Interviewer: What chemical problem does this site pose?

Designer: The target, a putative MarR family transcriptional regulator from Gordonia, mixes nonpolar helical surfaces with charged side chains, hydroxyls and exposed backbone. A binder has to cover the greasy parts while supplying partners for the polar groups it shields from water. The structures and binding outcomes here are all predicted, not measured.

Interviewer: The target sequence is: MSPTAPDTTTIVETTVEPDTPATDTPATDTSATGTSDVAVLYHHLVRITRSLRSGGQGVLSAGVASALWTIINHGPLRLSELADRESVTMPTMSRIVASLEQQGFVERAPDPDDGRARQLVATVAGTEHINHARSAKAQILGTAMERLDPQTRSHLTEGVVALAAALSDTALSDTALSGDELADSAEHSVPPR

The starting minibinder, 63 residues long, is: PPYPELDQEGLEPLVRFLEAVNGTEYIDELIAHGEDPPDAERAFRRRFRDAFRDFVDWFNRNR

Backbone model:
């Protein structure tokens, strides 16, 4: 079983980003399949996210940040509820929460409906940390967008929203949560019916 | 413009979505914590979908 997962995610896993994806390469043909457009888009999206991550100051890994955000927006939560929301196992979530607790971003508090149960709550430090990081990234992105002429900025916004809507309608919401159909068959563009 | 203006309030959900785009770090982190690769990939897809839905919901509220 090739780590196909891949397929779709293969494009996702390109770590070599700084290369020069020559957009104007003479699509000698193989790129004529449309794969080139998707690969170029994903490559640049990854570059954008990396530029937003700013060097050296992001202390939270992606999984830890995801859990903290979930606690902030949906908490208080028991550990099992958080694991369910993040779609990971309890041992994995326990390790992630331990990291958050060690950093002082999350603490356990009694459940007001059952004082013997414990719930996870974000601390002020955790809330401030995630909000500050997001505000800084929004500021960087906004500054970069101000360098675009107004028409280009409008087209970018329209394209992102349209893509978001198209993704919401179909592939990501169908059976994608289970991930079962996966990997292997992704090679074909399906003839639509 | 036919879409909501992307002022500071609109940029935050977009940034959240962009953060979710690169799944490599997230999946690798989950595998390092002991998740099987297919499970880690499913968790990534759910996280991506949720961040994306939040952005689309913001758009719909501000249409």
């Amino acid at each position: 079983m090739s780590p196909t997962a891949p397929d779709t995610t293969t494009i996702v896993e390109t770590t070599v980003e700084p290369d020069t994806p020559a957009t104007d390469t003479p699509a000698t043909d193989t790129s004529a399949t449309g794969t080139s457009d998707v690969a170029v888009l994903y490559h640049h999206l990854v570059r954008i996210t990396r530029s937003l991550r700013s060097g050296g100051q992001g202390v939270l890994s992606a999984g830890v940040a995801s859990a903290l955000w979930t606690i902030i927006n949906h908490g208080p939560l028991r550990l099992s509820e958080l694991a369910d929301r993040e779609s990971v196992t309890m041992p994995t979530m326990s390790r992630i929460v331990a990291s958050l607790e060690q950093q002082g971003f999350v603490e356990r508090a009694p459940d007001p409906d059952d004082g013997r149960a414990r719930q996870l709550v974000a601390t002020v430090a955790g809330t401030e940390h995630i909000n500050h990081a997001r505000s800084a990234k929004a500021q960087i992105l906004g500054t970069a967008m101000e360098r675009l002429d107004p028409q280009t900025r409008s087209h970018l916004t329209e394209g992102v929203v349209a893509l978001a809507a198209a993704l919401s309608d179909t592939a990501l919401s169908d059976t994608a949560l289970s991930g079962d159909e996966l990997a292997d068959s992704a090679e074909h563009s399906v003839p639509p019916r | 413009p036919p879409y909501p203006e992307l002022d500071q309030e609109g940029l935050e959900p977009l940034v959240r979505f962009l953060e979710a785009v690169n799944g490599t770090e997230y999946i690798d982190e989950l595998i390092a914590h002991g998740e099987d690769p297919p499970d880690a990939e499913r968790a990534f897809r759910r996280r991506f979908r949720d961040a994306f839905r939040d952005f689309v919901d913001w758009f719909n509220r501000n249409r």

The first mutant has glycine in place of the binder's Thr24 and leucine in place of its Glu29. What happens?

Designer: Both sit in helix 2. Thr24 has no stable contact, while Glu29 hydrogen-bonds to target Ser61 and the backbone of Ala62 and Gly63. Predicted affinity decreases, and no reliable binding pose emerges. Leucine's side chain cannot make those bonds and glycine may loosen the helix, so either could be responsible.

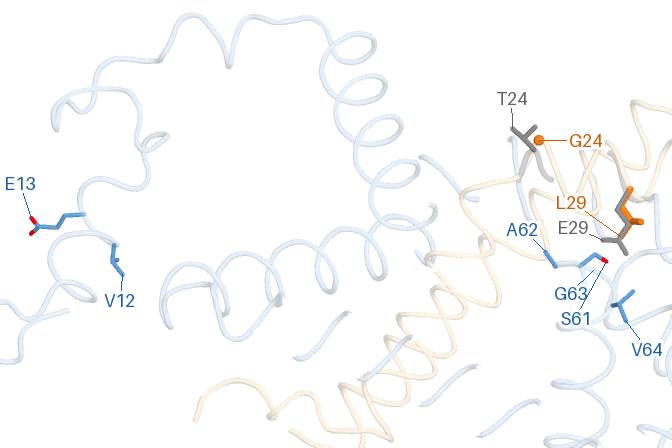
Leucine in place of Glu29 and glycine in place of Thr24, with old side chains gray, new ones orange and target residues, including Ser61, Ala62 and Gly63, blue. Dashes in these pictures mark polar contacts in a single prediction; the text goes by what most predictions agree on, which may be fewer bonds.

Interviewer: What about tyrosine in place of Glu35?

Designer: This loop glutamate lies against target Val88, Thr89 and Thr92, hydrogen-bonding to both threonines. Predicted affinity decreases from the start, and the binder cannot be placed with confidence. A bulky ring probably cannot reproduce the carboxylate's bonding.

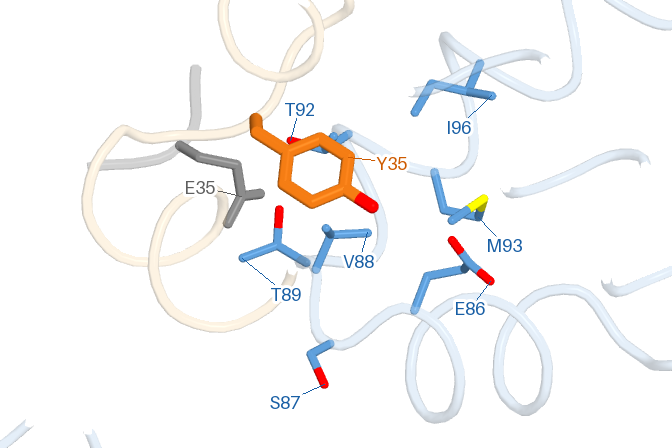
Tyrosine in place of Glu35, overlaid on the earlier pose, with target Val88, Thr89 and Thr92.

Interviewer: And proline in place of Glu25, with leucine in place of Glu35?

Designer: Glu25, in helix 2, forms a salt bridge with target Arg53, and Glu35 holds those threonines. The pair decreases predicted affinity and leaves the pose uncertain. Losing either polar anchor, or straining the helix with proline, could explain it.

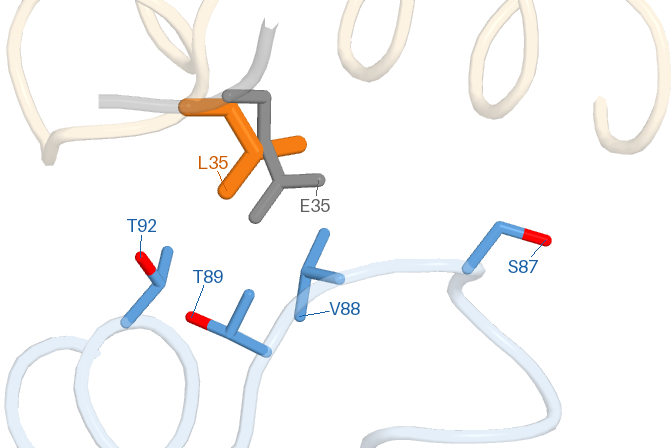
Leucine in place of Glu35, with target Ser87, Val88, Thr89 and Thr92.

Interviewer: How does methionine in place of Leu14 fare?

Designer: Leu14, in helix 1, only grazes target Leu141 and Val160. Predicted affinity is about the same. Methionine rests against Leu141, but one nonpolar side chain seems to serve as well as the other. The start remains the running best.

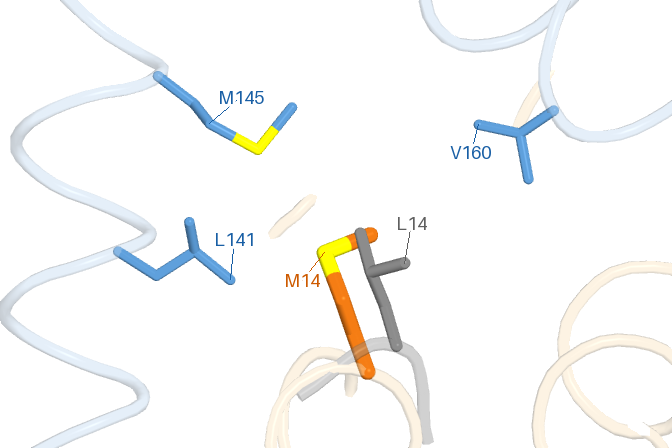
Methionine in place of Leu14, with target Leu141, Met145 and Val160.

Interviewer: What does serine in place of Arg47 do?

Designer: From helix 3, Arg47 just brushes target Ala62 and Ser66. There is a decrease in predicted affinity, with no dependable pose. Such light contacts do not explain the loss.

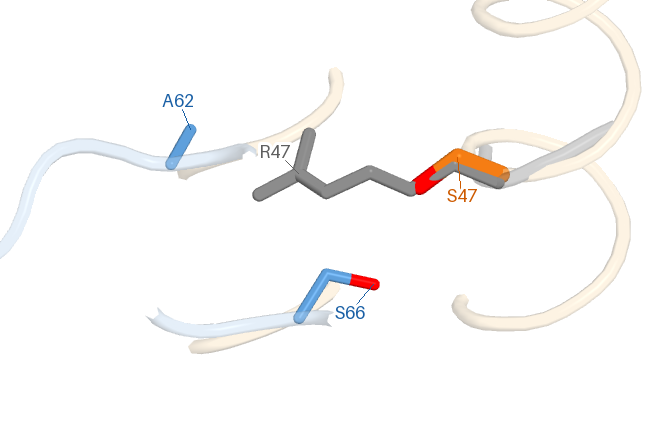
Serine in place of Arg47, with target Ala62 and Ser66.

Interviewer: And leucine in place of Pro13?

Designer: Pro13 sits in helix 1 without a lasting target contact. Predicted affinity increases, making this mutant the running best. Leucine has no lasting contact either, though the binder's neighbouring Glu12 now meets target Arg134. Proline lacks the amide hydrogen used in helical bonding, so replacing it may steady the helix.

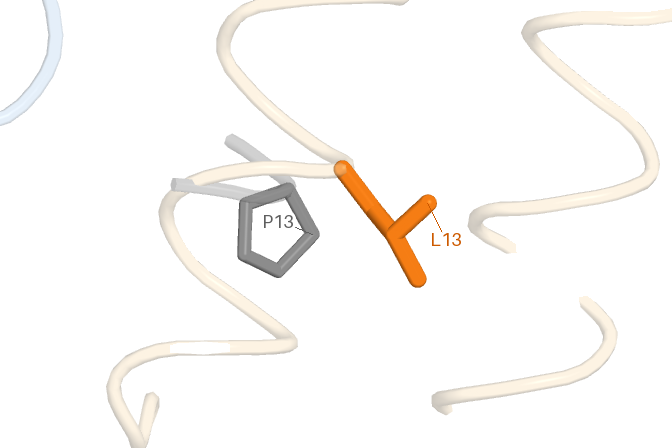
Leucine in place of Pro13, with no target residue near enough to draw.

Interviewer: What about threonine in place of Tyr3, together with alanine in place of Pro38?

Designer: Tyr3, in the opening loop, lies on target Val161 and Ala162, while Pro38, in helix 3, has no regular partner. Together the mutations increase predicted affinity, and both carry forward. The pose shifts: Thr3 touches target Thr157 and hydrogen-bonds to Glu158, while binder Leu6 reaches target Met145 and binder Leu11 gains target Leu141 and Gly142. A smaller residue may let this end settle, or alanine may stabilize helix 3. Their effects cannot be separated.

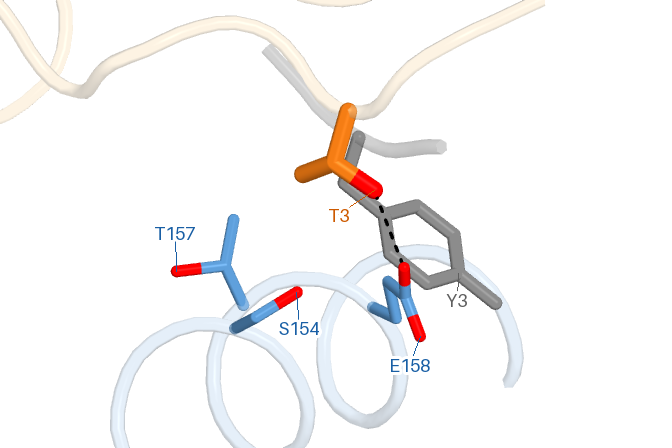
Threonine in place of Tyr3, with the old binder overlaid on the new pose beside target Ser154, Thr157 and Glu158.

Interviewer: How about isoleucine in place of Leu11?

Designer: Leu11, in helix 1, now nestles against target Ala138, Leu141 and Gly142. Predicted affinity decreases. Isoleucine keeps only Ala138, and binder Thr3 loses its bond to target Glu158. Branching nearer the backbone probably fits this patch less well.

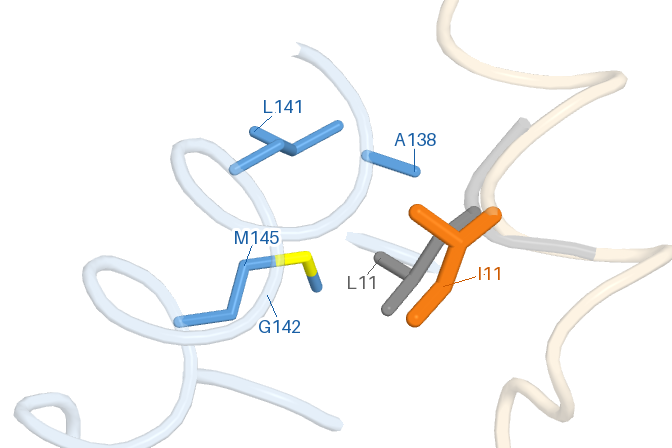
Isoleucine in place of Leu11, with target Ala138, Leu141, Gly142 and Met145.

Interviewer: What happens with serine in place of Glu29?

Designer: Glu29 still bonds to target Ser61 and the backbone of Ala62 and Gly63. With serine, predicted affinity increases, giving a new running best. It keeps the bonds to Ser61 and Gly63 and sits snugly against Ser61 and Ala62. Elsewhere, binder His33 gains packing with target Arg95. A short polar side chain may satisfy this stretch without the cost of burying a charge.

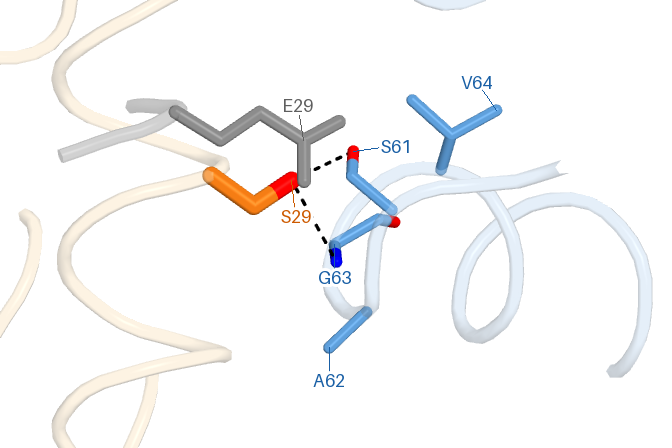
Serine in place of Glu29, with target Ser61, Ala62, Gly63 and Val64.

Interviewer: And tyrosine in place of Phe48?

Designer: Phe48, in helix 3, makes no persistent contact with the target. Predicted affinity increases, so tyrosine is kept. It makes no persistent contact in this mutant either, leaving the gain unexplained.

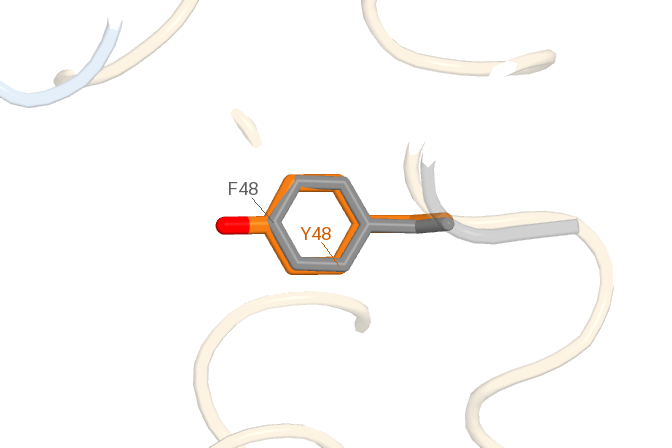
Tyrosine in place of Phe48, with no target residue within drawing range.

Interviewer: What comes of glycine in place of Phe52?

Designer: Phe52 presses from helix 3 onto target Ala164 and Leu167. The mutation increases predicted affinity and joins the running best. Glycine hardly reaches the target, but binder Leu6, Leu14 and Val15 gain contacts with target Thr157, Val160 and Leu141, respectively. Binder Val21 and Asn22 let go of target Tyr42. Removing the ring may let helix 1 seat better, outweighing glycine's usual cost in a helix.

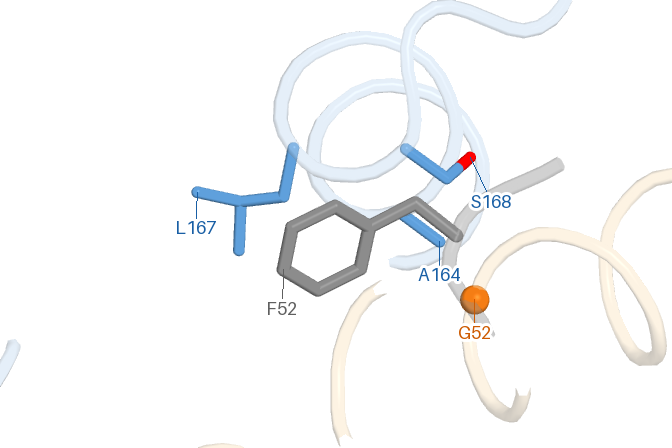
Glycine in place of Phe52, with target Ala164, Leu167 and Ser168.

Interviewer: How does histidine in place of Arg46 compare?

Designer: Arg46, in helix 3, bonds to the backbone of target Arg85 and Glu86 and forms a salt bridge with Glu86. Predicted affinity holds roughly steady, so arginine stays. Histidine retains the Arg85 bond and the packing against target Glu86 and Ser87, suggesting that the salt bridge is dispensable.

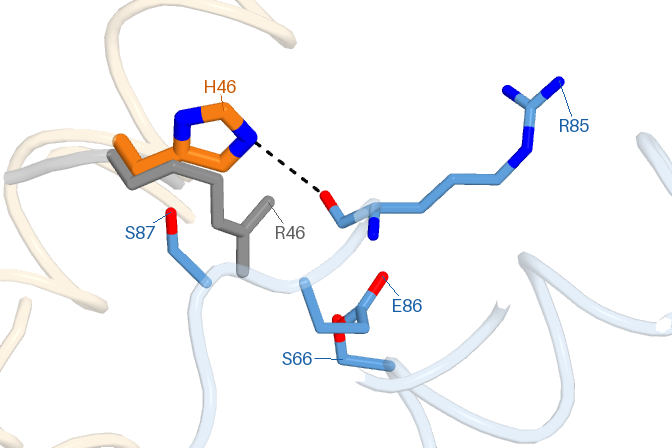
Histidine in place of Arg46, with target Ser66, Arg85, Glu86 and Ser87.

Interviewer: And histidine in place of Pro1?

Designer: The binder's first residue has no settled target contact. Predicted affinity is essentially unchanged, and the running best stands. Histidine finds no partner either, as might be expected at a loose chain end.

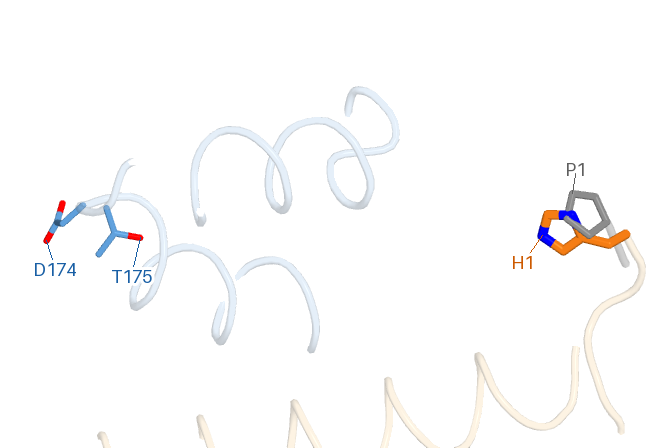
Histidine in place of Pro1, with target Asp174 and Thr175.

Interviewer: What about aspartate in place of Asn60?

Designer: Asn60, in helix 3, hydrogen-bonds to the backbone of target Ala171 and Ser173 and touches Leu172. The mutation leaves predicted affinity about level and is not kept. Aspartate loses those contacts, so this target loop probably contributes little.

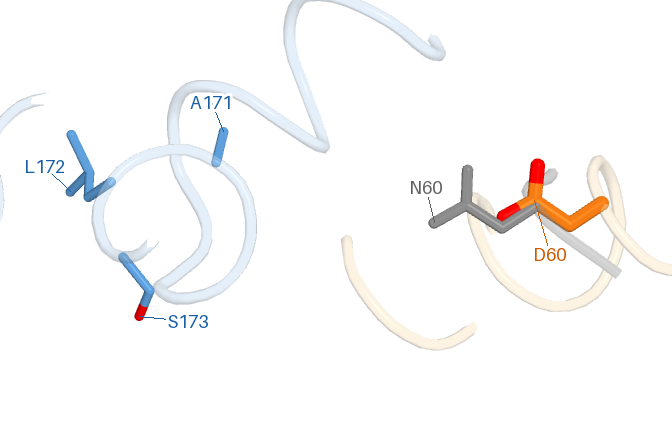
Aspartate in place of Asn60, with target Ala171, Leu172 and Ser173.

Interviewer: What happens with tyrosine in place of Thr3 and arginine in place of Asn60?

Designer: Thr3 now hydrogen-bonds to target Ser154 and Glu158 and touches Thr157, while Asn60 holds the loop just described. Predicted affinity decreases. Tyrosine touches Ser154 and Glu158 without those bonds, and arginine has no stable partner. Since aspartate shed the same loop contacts harmlessly, suspicion falls on the bulky tyrosine, although arginine could carry its own cost.

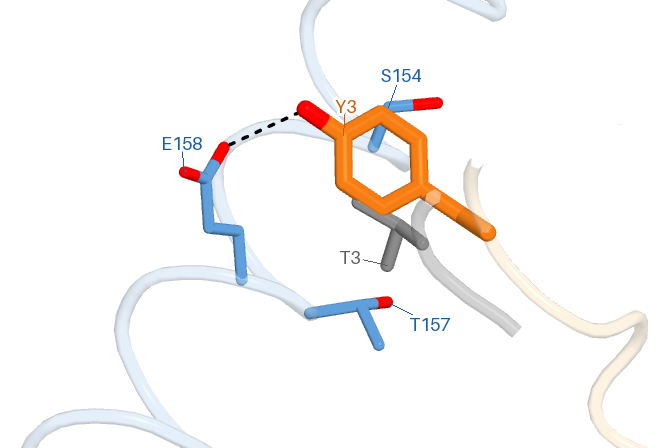
Tyrosine in place of Thr3, with target Ser154, Thr157 and Glu158.

Interviewer: And methionine in place of Thr3, with glutamate in place of Asn22?

Designer: Thr3 has those same partners, and Asn22, in a binder loop, hydrogen-bonds to target Thr49. There is no clear change in predicted affinity, so neither mutation carries forward. Methionine lies along target Ser154, Thr157 and Glu158, and glutamate against target Val46 and Thr49. Packing may make up for the lost hydrogen bonds, or the mutations may offset each other.

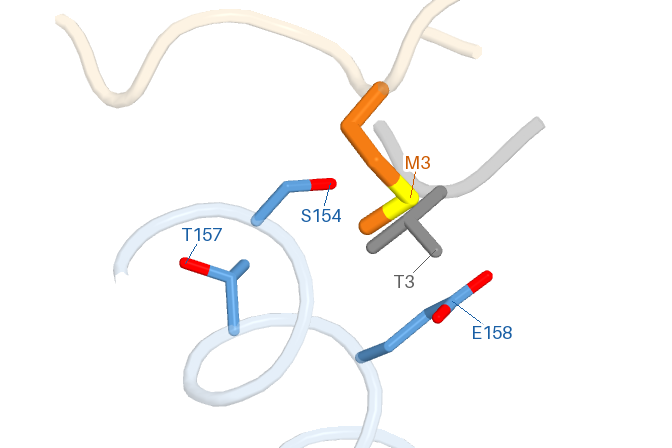
Methionine in place of Thr3, with target Ser154, Thr157 and Glu158.

Interviewer: Which design is best overall?

Designer: The one carrying Thr3, Leu13, Ser29, Ala38, Tyr48 and Gly52. Its modelled interface is confident, with a large increase in predicted affinity over the start. Its sequence is: PPTPELDQEGLELLVRFLEAVNGTEYIDSLIAHGEDPADAERAFRRRYRDAGRDFVDWFNRNR

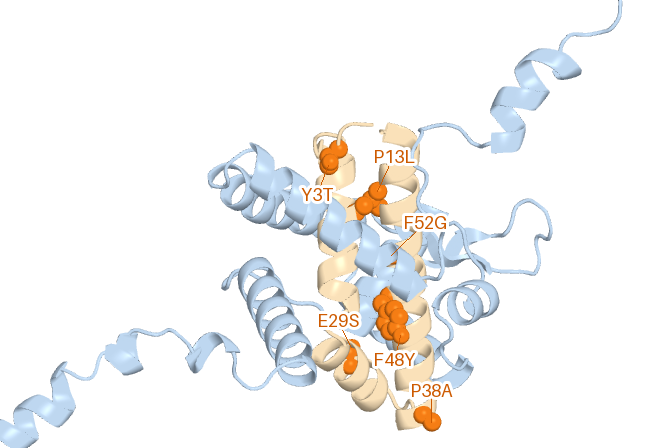
The whole final complex, with the target pale blue, the binder pale orange and side chains that differ from the start as orange spheres.

Interviewer: So what does this target want from a binder?

Designer: The predictions favor nonpolar side chains over the target's helical surface from Ala138 to Leu167. Binder Leu11, Leu14, Val15, Phe17, Phe55, Val56 and Phe59 supply them, and in the final design Tyr48 also reaches target Leu167. Shape matters: in the binder, leucine is preferred to isoleucine at 11, glycine to phenylalanine at 52, and leucine to proline at 13.

On the polar side, they favor a small hydrogen-bonding residue at binder position 29 for target Ser61 and Gly63, and glutamate at 35 for target Thr89 and Thr92. Binder Glu12, Glu19 and Glu25 pair with target Arg134, Lys137 and Arg53, though no mutant isolates those bridges. The predictions argue against replacing the binder's Glu35 with tyrosine or trimming its Arg47 to serine. Less certainly, because the evidence comes from paired mutations, they also disfavor leucine at 29 or 35, helix-breaking residues at 24 or 25, and tyrosine at 3.